A minibinder against a halobacterial RidA family protein

The target is a RidA family protein from Halobacteria. Its site combines helix surfaces with neighbouring loops and carries many acidic side chains.

Target sequence: MRQIETSEVAPSSAPLSQAIVEGDLVFASGQIPREPDGTIITGDIKEQTAQVMENLSSILEESGSSLDNVIKSTVFLTDTEHFDGFNDMYAKYMNEPYPARSAFIVASLARTEIDVEVEVIAKIDE

Starting binder, 66 residues: MSLREKVVELAKEAALEKAKEKGLPTYASAPVELSSEEENERYLAFAELRFVNGKPVYVIKVRKLK

Co-folded model of the target and the binder:
């Protein structure tokens, strides 16, 4: 089990790792639309999603993986109105075949100004 | 200037505008998408503006969209 950490993603004071590598799998913590300096992106859902996907990309690259190697995504949104904008931006970061995915509407995320969080499981290719 | 070069410059400008709103010097980032029907090309650029030793530094990632 190997802990992953990159300065390209803001550090958290919570008891979590940015990702854990076990064998050829990467388990990335859910990413929120937070810039590396800790600033929260409060723009529209497409801007928030772009930051989330960039955070995931940075974590996965540090792990020896990439967004192309994601096998499962779990998506948390705060309102059904965000699905279309989220899917539009998310698709720009992903390639076919798309990962398996669950998506949920939640009452709130860790910050009230956040509308999206995404966690992923990815594979490391040899 | 190619479409790829244009989208990079637009993303840098967008990140700078966000940084100005936050109060320079500060970190900011922005996504910008640009497409050309004539060339059948689409790009997404994500620009980050950082300040290293008081100097602005841009880091840009560009994705060609299908």
């Amino acid at each position: 089990m190997r802990q992953i950490e990159t300065s390209e993603v803001a550090p958290s004071s919570a008891p979590l790792s940015q990702a854990i590598v076990e064998g050829d799998l990467v388990f990335a913590s859910g990413q929120i639309p937070r810039e590396p300096d800790g600033t929260i992106i409060t723009g529209d859902i497409k801007e928030q999603t772009a930051q989330v996907m960039e955070n995931l990309s940075s974590i996965l690259e540090e792990s020896g993986s990439s967004l192309d190697n994601v096998i499962k995504s779990t998506v948390f949104l705060t309102d059904t109105e965000h699905f279309d904008g989220f899917n539009d931006m998310y698709a720009k970061y992903m390639n076919e075949p798309y990962p398996a995915r669950s998506a949920f509407i939640v009452a709130s995320l860790a910050r009230t100004e956040i509308d999206v969080e995404v966690e992923v499981i990815a594979k490391i290719d040899e | 200037m190619s479409l790829r070069e244009k989208v990079v410059e637009l993303a840098k400008e967008a990140a700078l505008e966000k940084a100005k709103e936050k109060g320079l010097p500060t970190y900011a980032s922005a996504p910008v998408e640009l497409s050309s029907e004539e060339e059948n090309e689409r790009y997404l650029a994500f620009a980050e503006l950082r300040f290293v030793n008081g100097k602005p530094v841009y880091v840009i990632k560009v994705r060609k969209l299908k």

All structures and binding outcomes here are model predictions, and none comes from an experiment. The binder starts with three strands against the target's helices, around E47, A50, Q51, E54, K92 and Y93, while its first helix and a loop reach the target's E35–T39 stretch. Mutations are always on the binder, and each step is compared with the parent, the best design so far.

Step 1 is F46→L/E48→N, both on strand 2. F46 rests on target A50, Q51 and E54, and E48 lies near the like charge of target E8. For this variant, the predicted affinity improves greatly, and it becomes the parent. The binder shifts, with L46 on A50 and Q51 and N48 hydrogen bonding to target E35 and Q51. Relief of charge repulsion and a closer fit for the smaller leucine may both contribute.

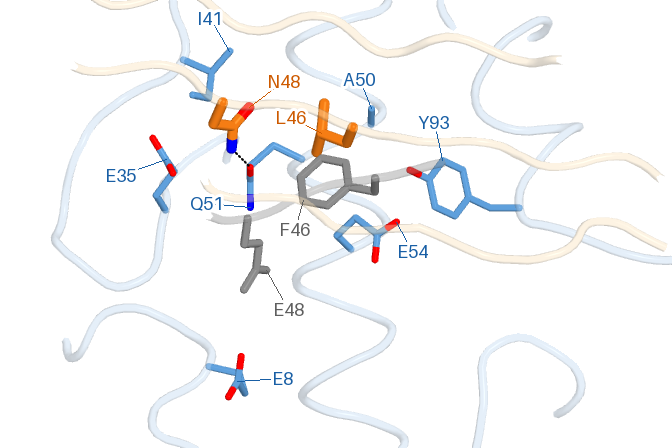
F46→L/E48→N near target E35, A50 and Q51, with old side chains gray, new ones orange and target residues blue. Only one of the repeated predictions is pictured each time, with dashes for its possible hydrogen bonds; only those that persist from model to model count as bonds in the text.

Step 2 is K18→M/S29→L. K18, on helix 1, forms a salt bridge with target E47, and S29, on strand 1, touches target I41. Predicted binding is far down against the parent, which stays. The model finds no reliable placement for the binder. Methionine cannot keep the salt bridge and leucine may be too bulky, but their effects cannot be separated.

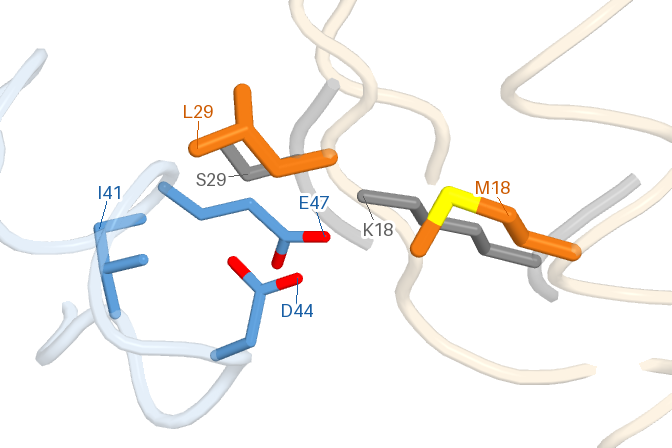
K18→M/S29→L with target I41, D44 and E47.

Step 3 is N48→E/I60→V. N48 hydrogen bonds to target E35 and Q51, while I60, on strand 3, has no lasting contact. Judged against the parent, the pair confers greatly diminished predicted binding and is dropped. No convincing complex forms. A carboxylate beside E35 is the likelier cause, though the starting design docks with E48, so the valine or the changed surroundings may matter too.

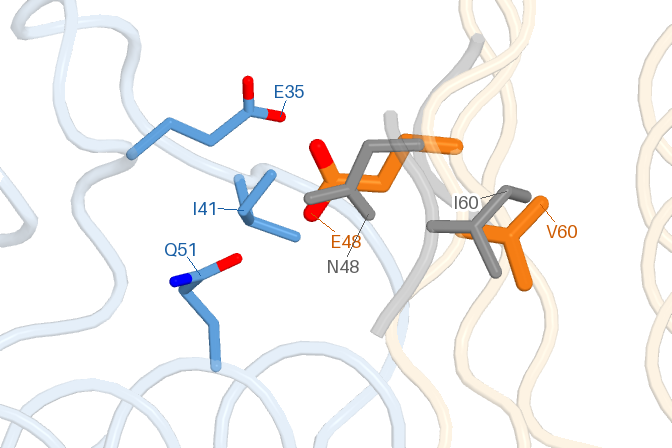
N48→E/I60→V with target E35, I41 and Q51.

Step 4 is E33→A/L44→I. E33, on strand 1, pairs with target K92, and L44, on strand 2, lies against target M89, K92 and Y93. Binding-wise, the variant is predicted to be impaired, and the parent stays. A33 hardly reaches K92, and I44 keeps only Y93. The lost salt bridge and the thinner packing plausibly outweigh new polar contacts elsewhere.

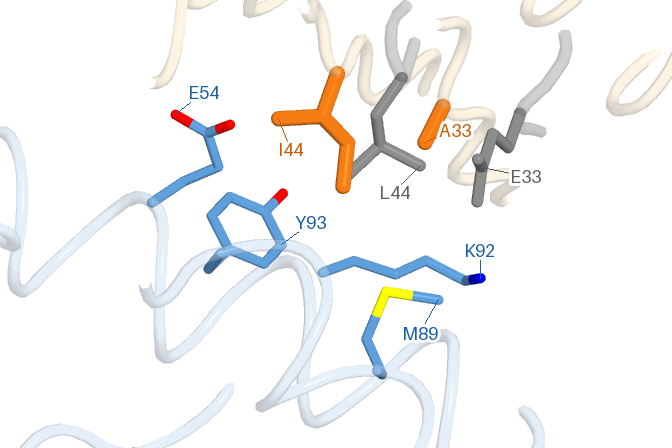
E33→A/L44→I with target M89, K92 and Y93.

Step 5 is K61→I/K66→G. K61, on strand 3, pairs with target E8 and touches E54, and the terminal K66 rests on target N95. The computed affinity declines steeply, so neither mutation is kept. The binder has no dependable docked position. Removing two positive charges facing an acidic target may be responsible, as may the lost reach of these long side chains.

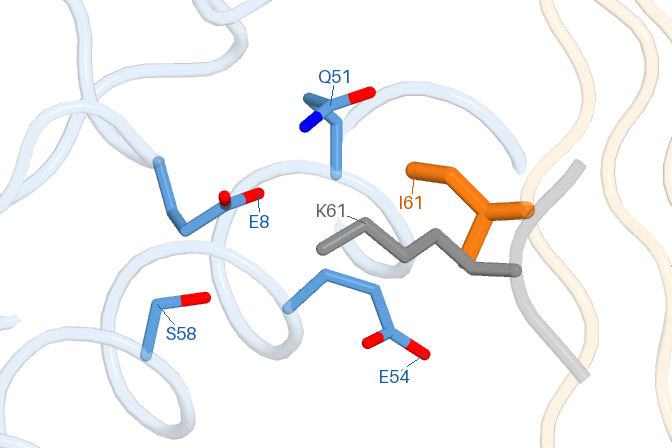
K61→I with target E8, Q51, E54 and S58.

Step 6 is V59→R on strand 3, where the valine only grazes target E35. Predicted binding is up against the parent, and the mutation is carried forward. R59 forms salt bridges with target E8 and E35 and lies against P36. Arginine apparently supplies the length and charge to engage acids that valine cannot.

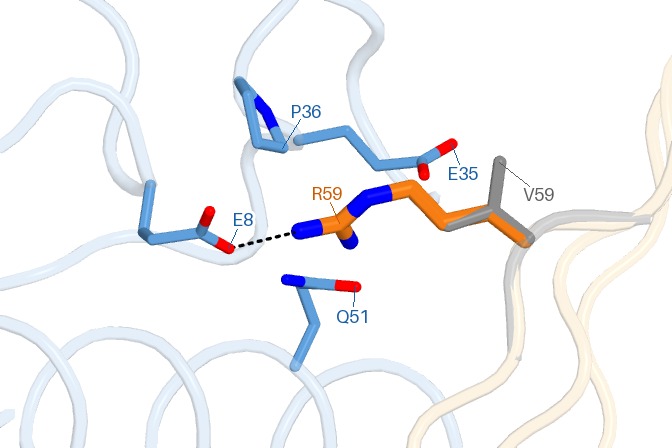
V59→R with target E8, E35 and P36.

Step 7 is R50→Q/R59→N. R50, on strand 2, pairs with target D37, and R59 holds target E8, E35 and P36. Judged against the parent, the pair confers diminished predicted binding and is set aside. Q50 keeps a hydrogen bond to D37, while N59 scarcely reaches E35 or P36. Neutral amides seem poor substitutes for positive charges at this acidic loop.

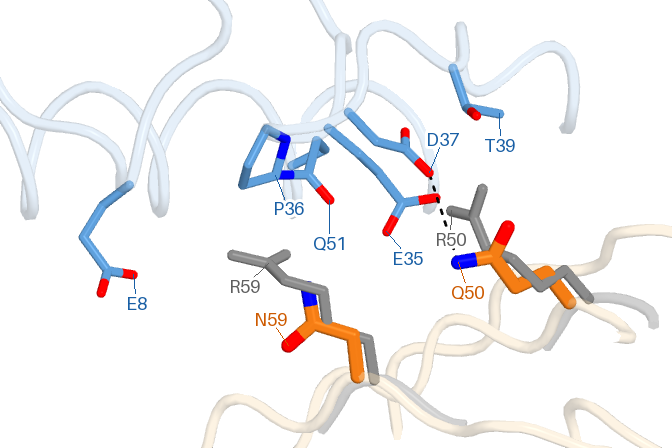
R50→Q/R59→N with target E8, E35, P36 and D37.

Step 8 is P31→V/K61→Y. P31, on strand 1, sits on target E47, A50 and M89, and K61 contacts target E8 and E54. Binding-wise, the variant is predicted to be improved, and it becomes the parent. V31 packs against target K46, E47 and M89 and makes a backbone hydrogen bond to E47, probably helped by having the amide hydrogen that proline lacks. Y61 hydrogen bonds to target Q51 and lies across Q51 and E54. Either could explain the gain, which comes even though binder residues 59 and 61 both lose their salt bridges to target E8.

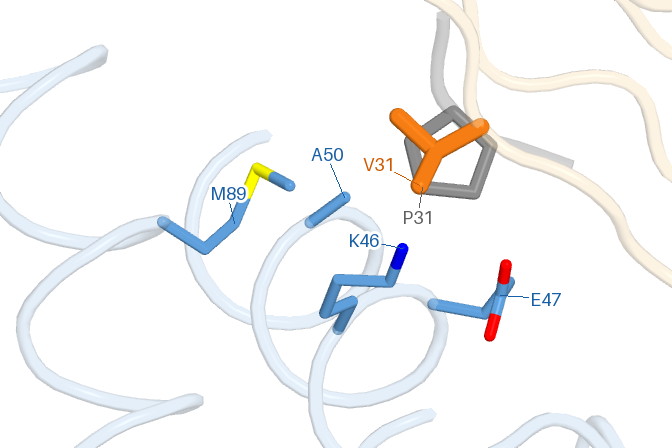
P31→V with target K46, E47, A50 and M89.

Step 9 is R50→K. In this parent the arginine pairs with target E35 and D37. The predicted affinity holds about steady, and the parent keeps R50. K50 retains the bridge to D37 alone, which suggests that positive charge matters more here than arginine's broader head group.

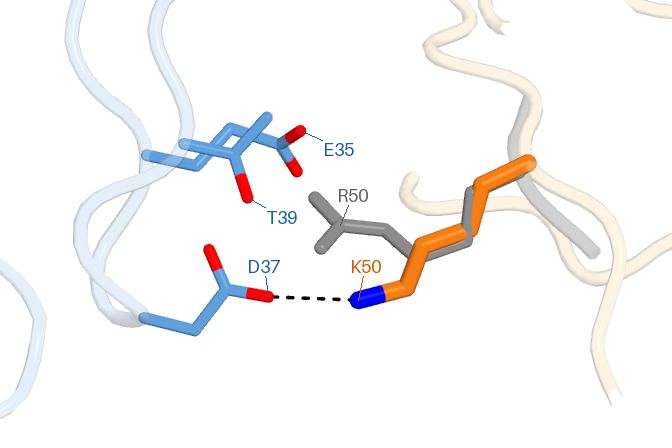
R50→K with target E35, D37 and T39.

Step 10 is R50→I/L65→K. R50 bridges target E35 and D37, and L65, in the binder's tail, leans on target K92. Modelled binding is far down, and the parent stands. I50 makes no stable contact, and binder Y27 loses target E35 and T39. K65 gains hydrogen bonds to target N95 and the backbone of K92 and M94. Weakened hold on the acidic loop is a likely cause, though K65 also brings a positive charge close to K92.

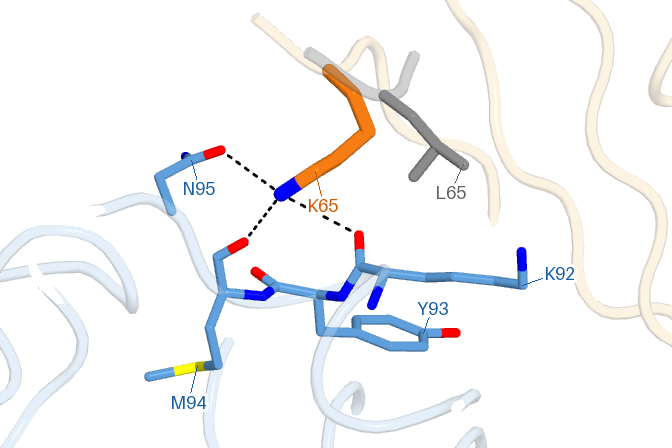
L65→K with target K92, M94 and N95.

Step 11 is R42→I/R50→F. R42, on strand 2, sits near the like charge of target K92, and R50 pairs with target E35 and D37. Judged against the parent, the pair confers much diminished predicted binding and is discarded. I42 has no persistent contact, and F50 lies on target E35 and T39. Ring packing seems unable to replace the salt bridges, although a cost from I42 cannot be excluded.

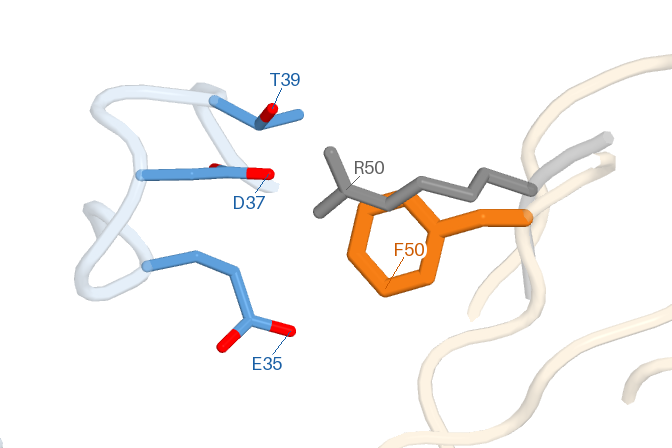
R50→F with target E35, D37 and T39.

Step 12 is L46→K. The leucine lies against target E47, A50 and Q51. Binding-wise, the variant is predicted to be severely impaired, so L46 stays. The model cannot place the binder with confidence. Despite the nearby acid, this spot over A50 is probably too enclosed for a charged group that must shed its water.

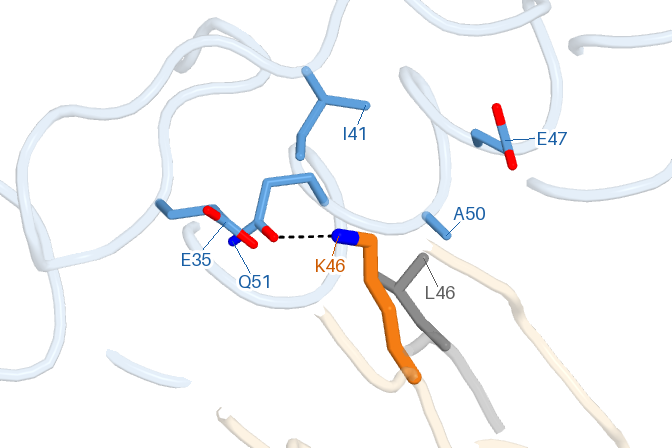
L46→K with target E47, A50 and Q51.

Step 13 is V31→N. The valine packs against target K46, E47 and M89, with a backbone hydrogen bond to E47. The expected affinity declines, and V31 is retained. N31 keeps the backbone bond and the M89 contact and adds a hydrogen bond to E47, but no longer packs on K46 or E47. Nonpolar contact appears to be worth more here than the added bond.

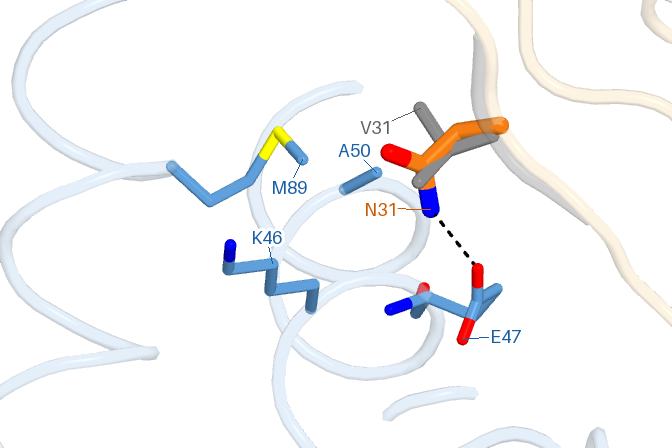
V31→N with target K46, E47 and M89.

Step 14 is A28→S on strand 1, where the alanine just brushes target T42. Predicted binding is essentially flat, and the parent stays. Serine touches T42 just as lightly, so its hydroxyl seems to find no partner.

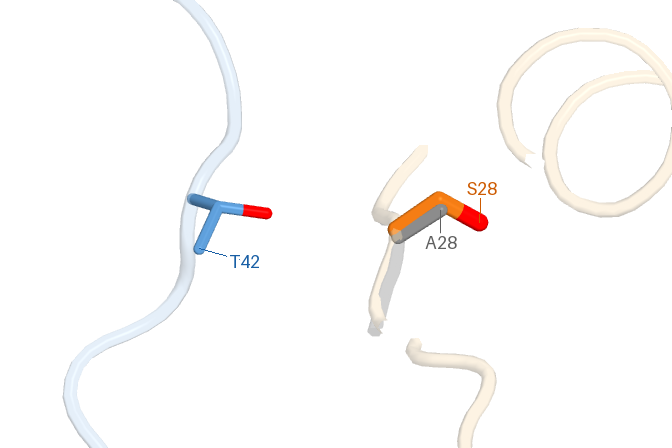
A28→S with target T42.

Step 15 is R42→W/K66→R. R42 is near target K92, and K66 pairs with target D68 and touches N95. Judged against the parent, the pair confers no real change in predicted binding and is not adopted. R66 makes the same contacts as lysine, and W42 hardly meets K92. The like-charge pairing at position 42 may therefore cost little.

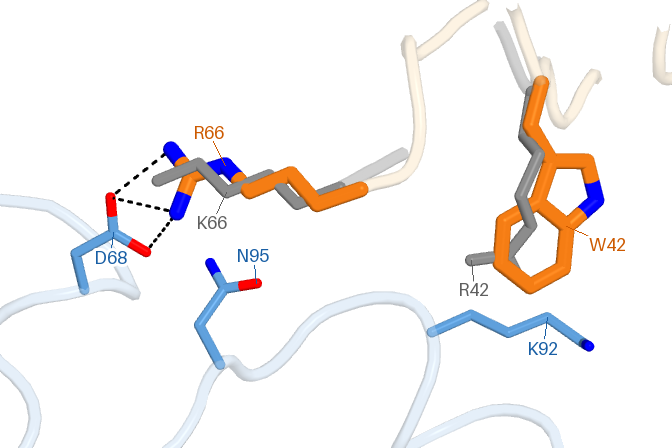
R42→W/K66→R with target D68, K92 and N95.

Step 16 is L44→V/R63→Q. L44 covers target M89, K92 and Y93. R63, on strand 3, pairs with target E54, hydrogen bonds to S57 and rests on Y93. Binding-wise, the variant is predicted to be heavily impaired and is dropped. V44 reaches only Y93, while Q63 keeps Y93 and a hydrogen bond to E54 but loses the salt bridge and S57. Both shorter side chains probably contribute.

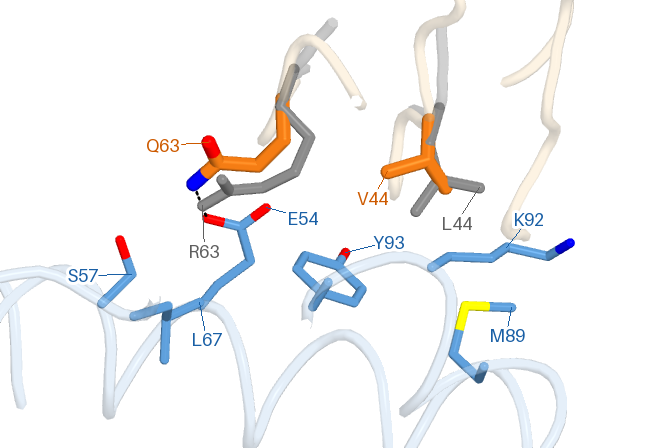
L44→V/R63→Q with target E54, S57, M89, K92 and Y93.

The best design is the one from step 8, carrying P31→V/F46→L/E48→N/V59→R/K61→Y. It is predicted to bind far better than the start, with a confidently modelled interface.

Final binder: MSLREKVVELAKEAALEKAKEKGLPTYASAVVELSSEEENERYLALANLRFVNGKPVYRIYVRKLK

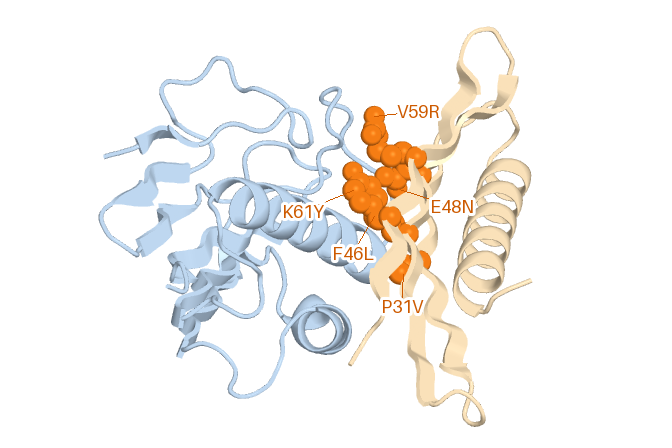
The whole final complex, with the target pale blue, the binder pale orange and side chains that differ from the start as orange spheres.

The predictions favor a binder with nonpolar side chains against the target's helices and positive charges toward its acidic loop. On the helices, that means leucine at binder position 46 over target A50, valine at 31 against target E47 and M89, and leucine at 44 across target M89, K92 and Y93. At the loop, it means arginine at 59 for target E35 and arginine or lysine at 50 for target D37. Between them, neutral hydrogen-bonding residues, N48 and Y61, suit target Q51. The binder's K18, E33 and R63, paired with target E47, K92 and E54, look worth keeping, though each is changed only alongside another mutation.

The predictions disfavor lysine at binder position 46 and asparagine at 31. With less certainty, because the mutations come in pairs, they also disfavor an acid at 48, an uncharged residue at 50 and a beta-branched residue at 44. Positions 28 and 42 appear to contribute little.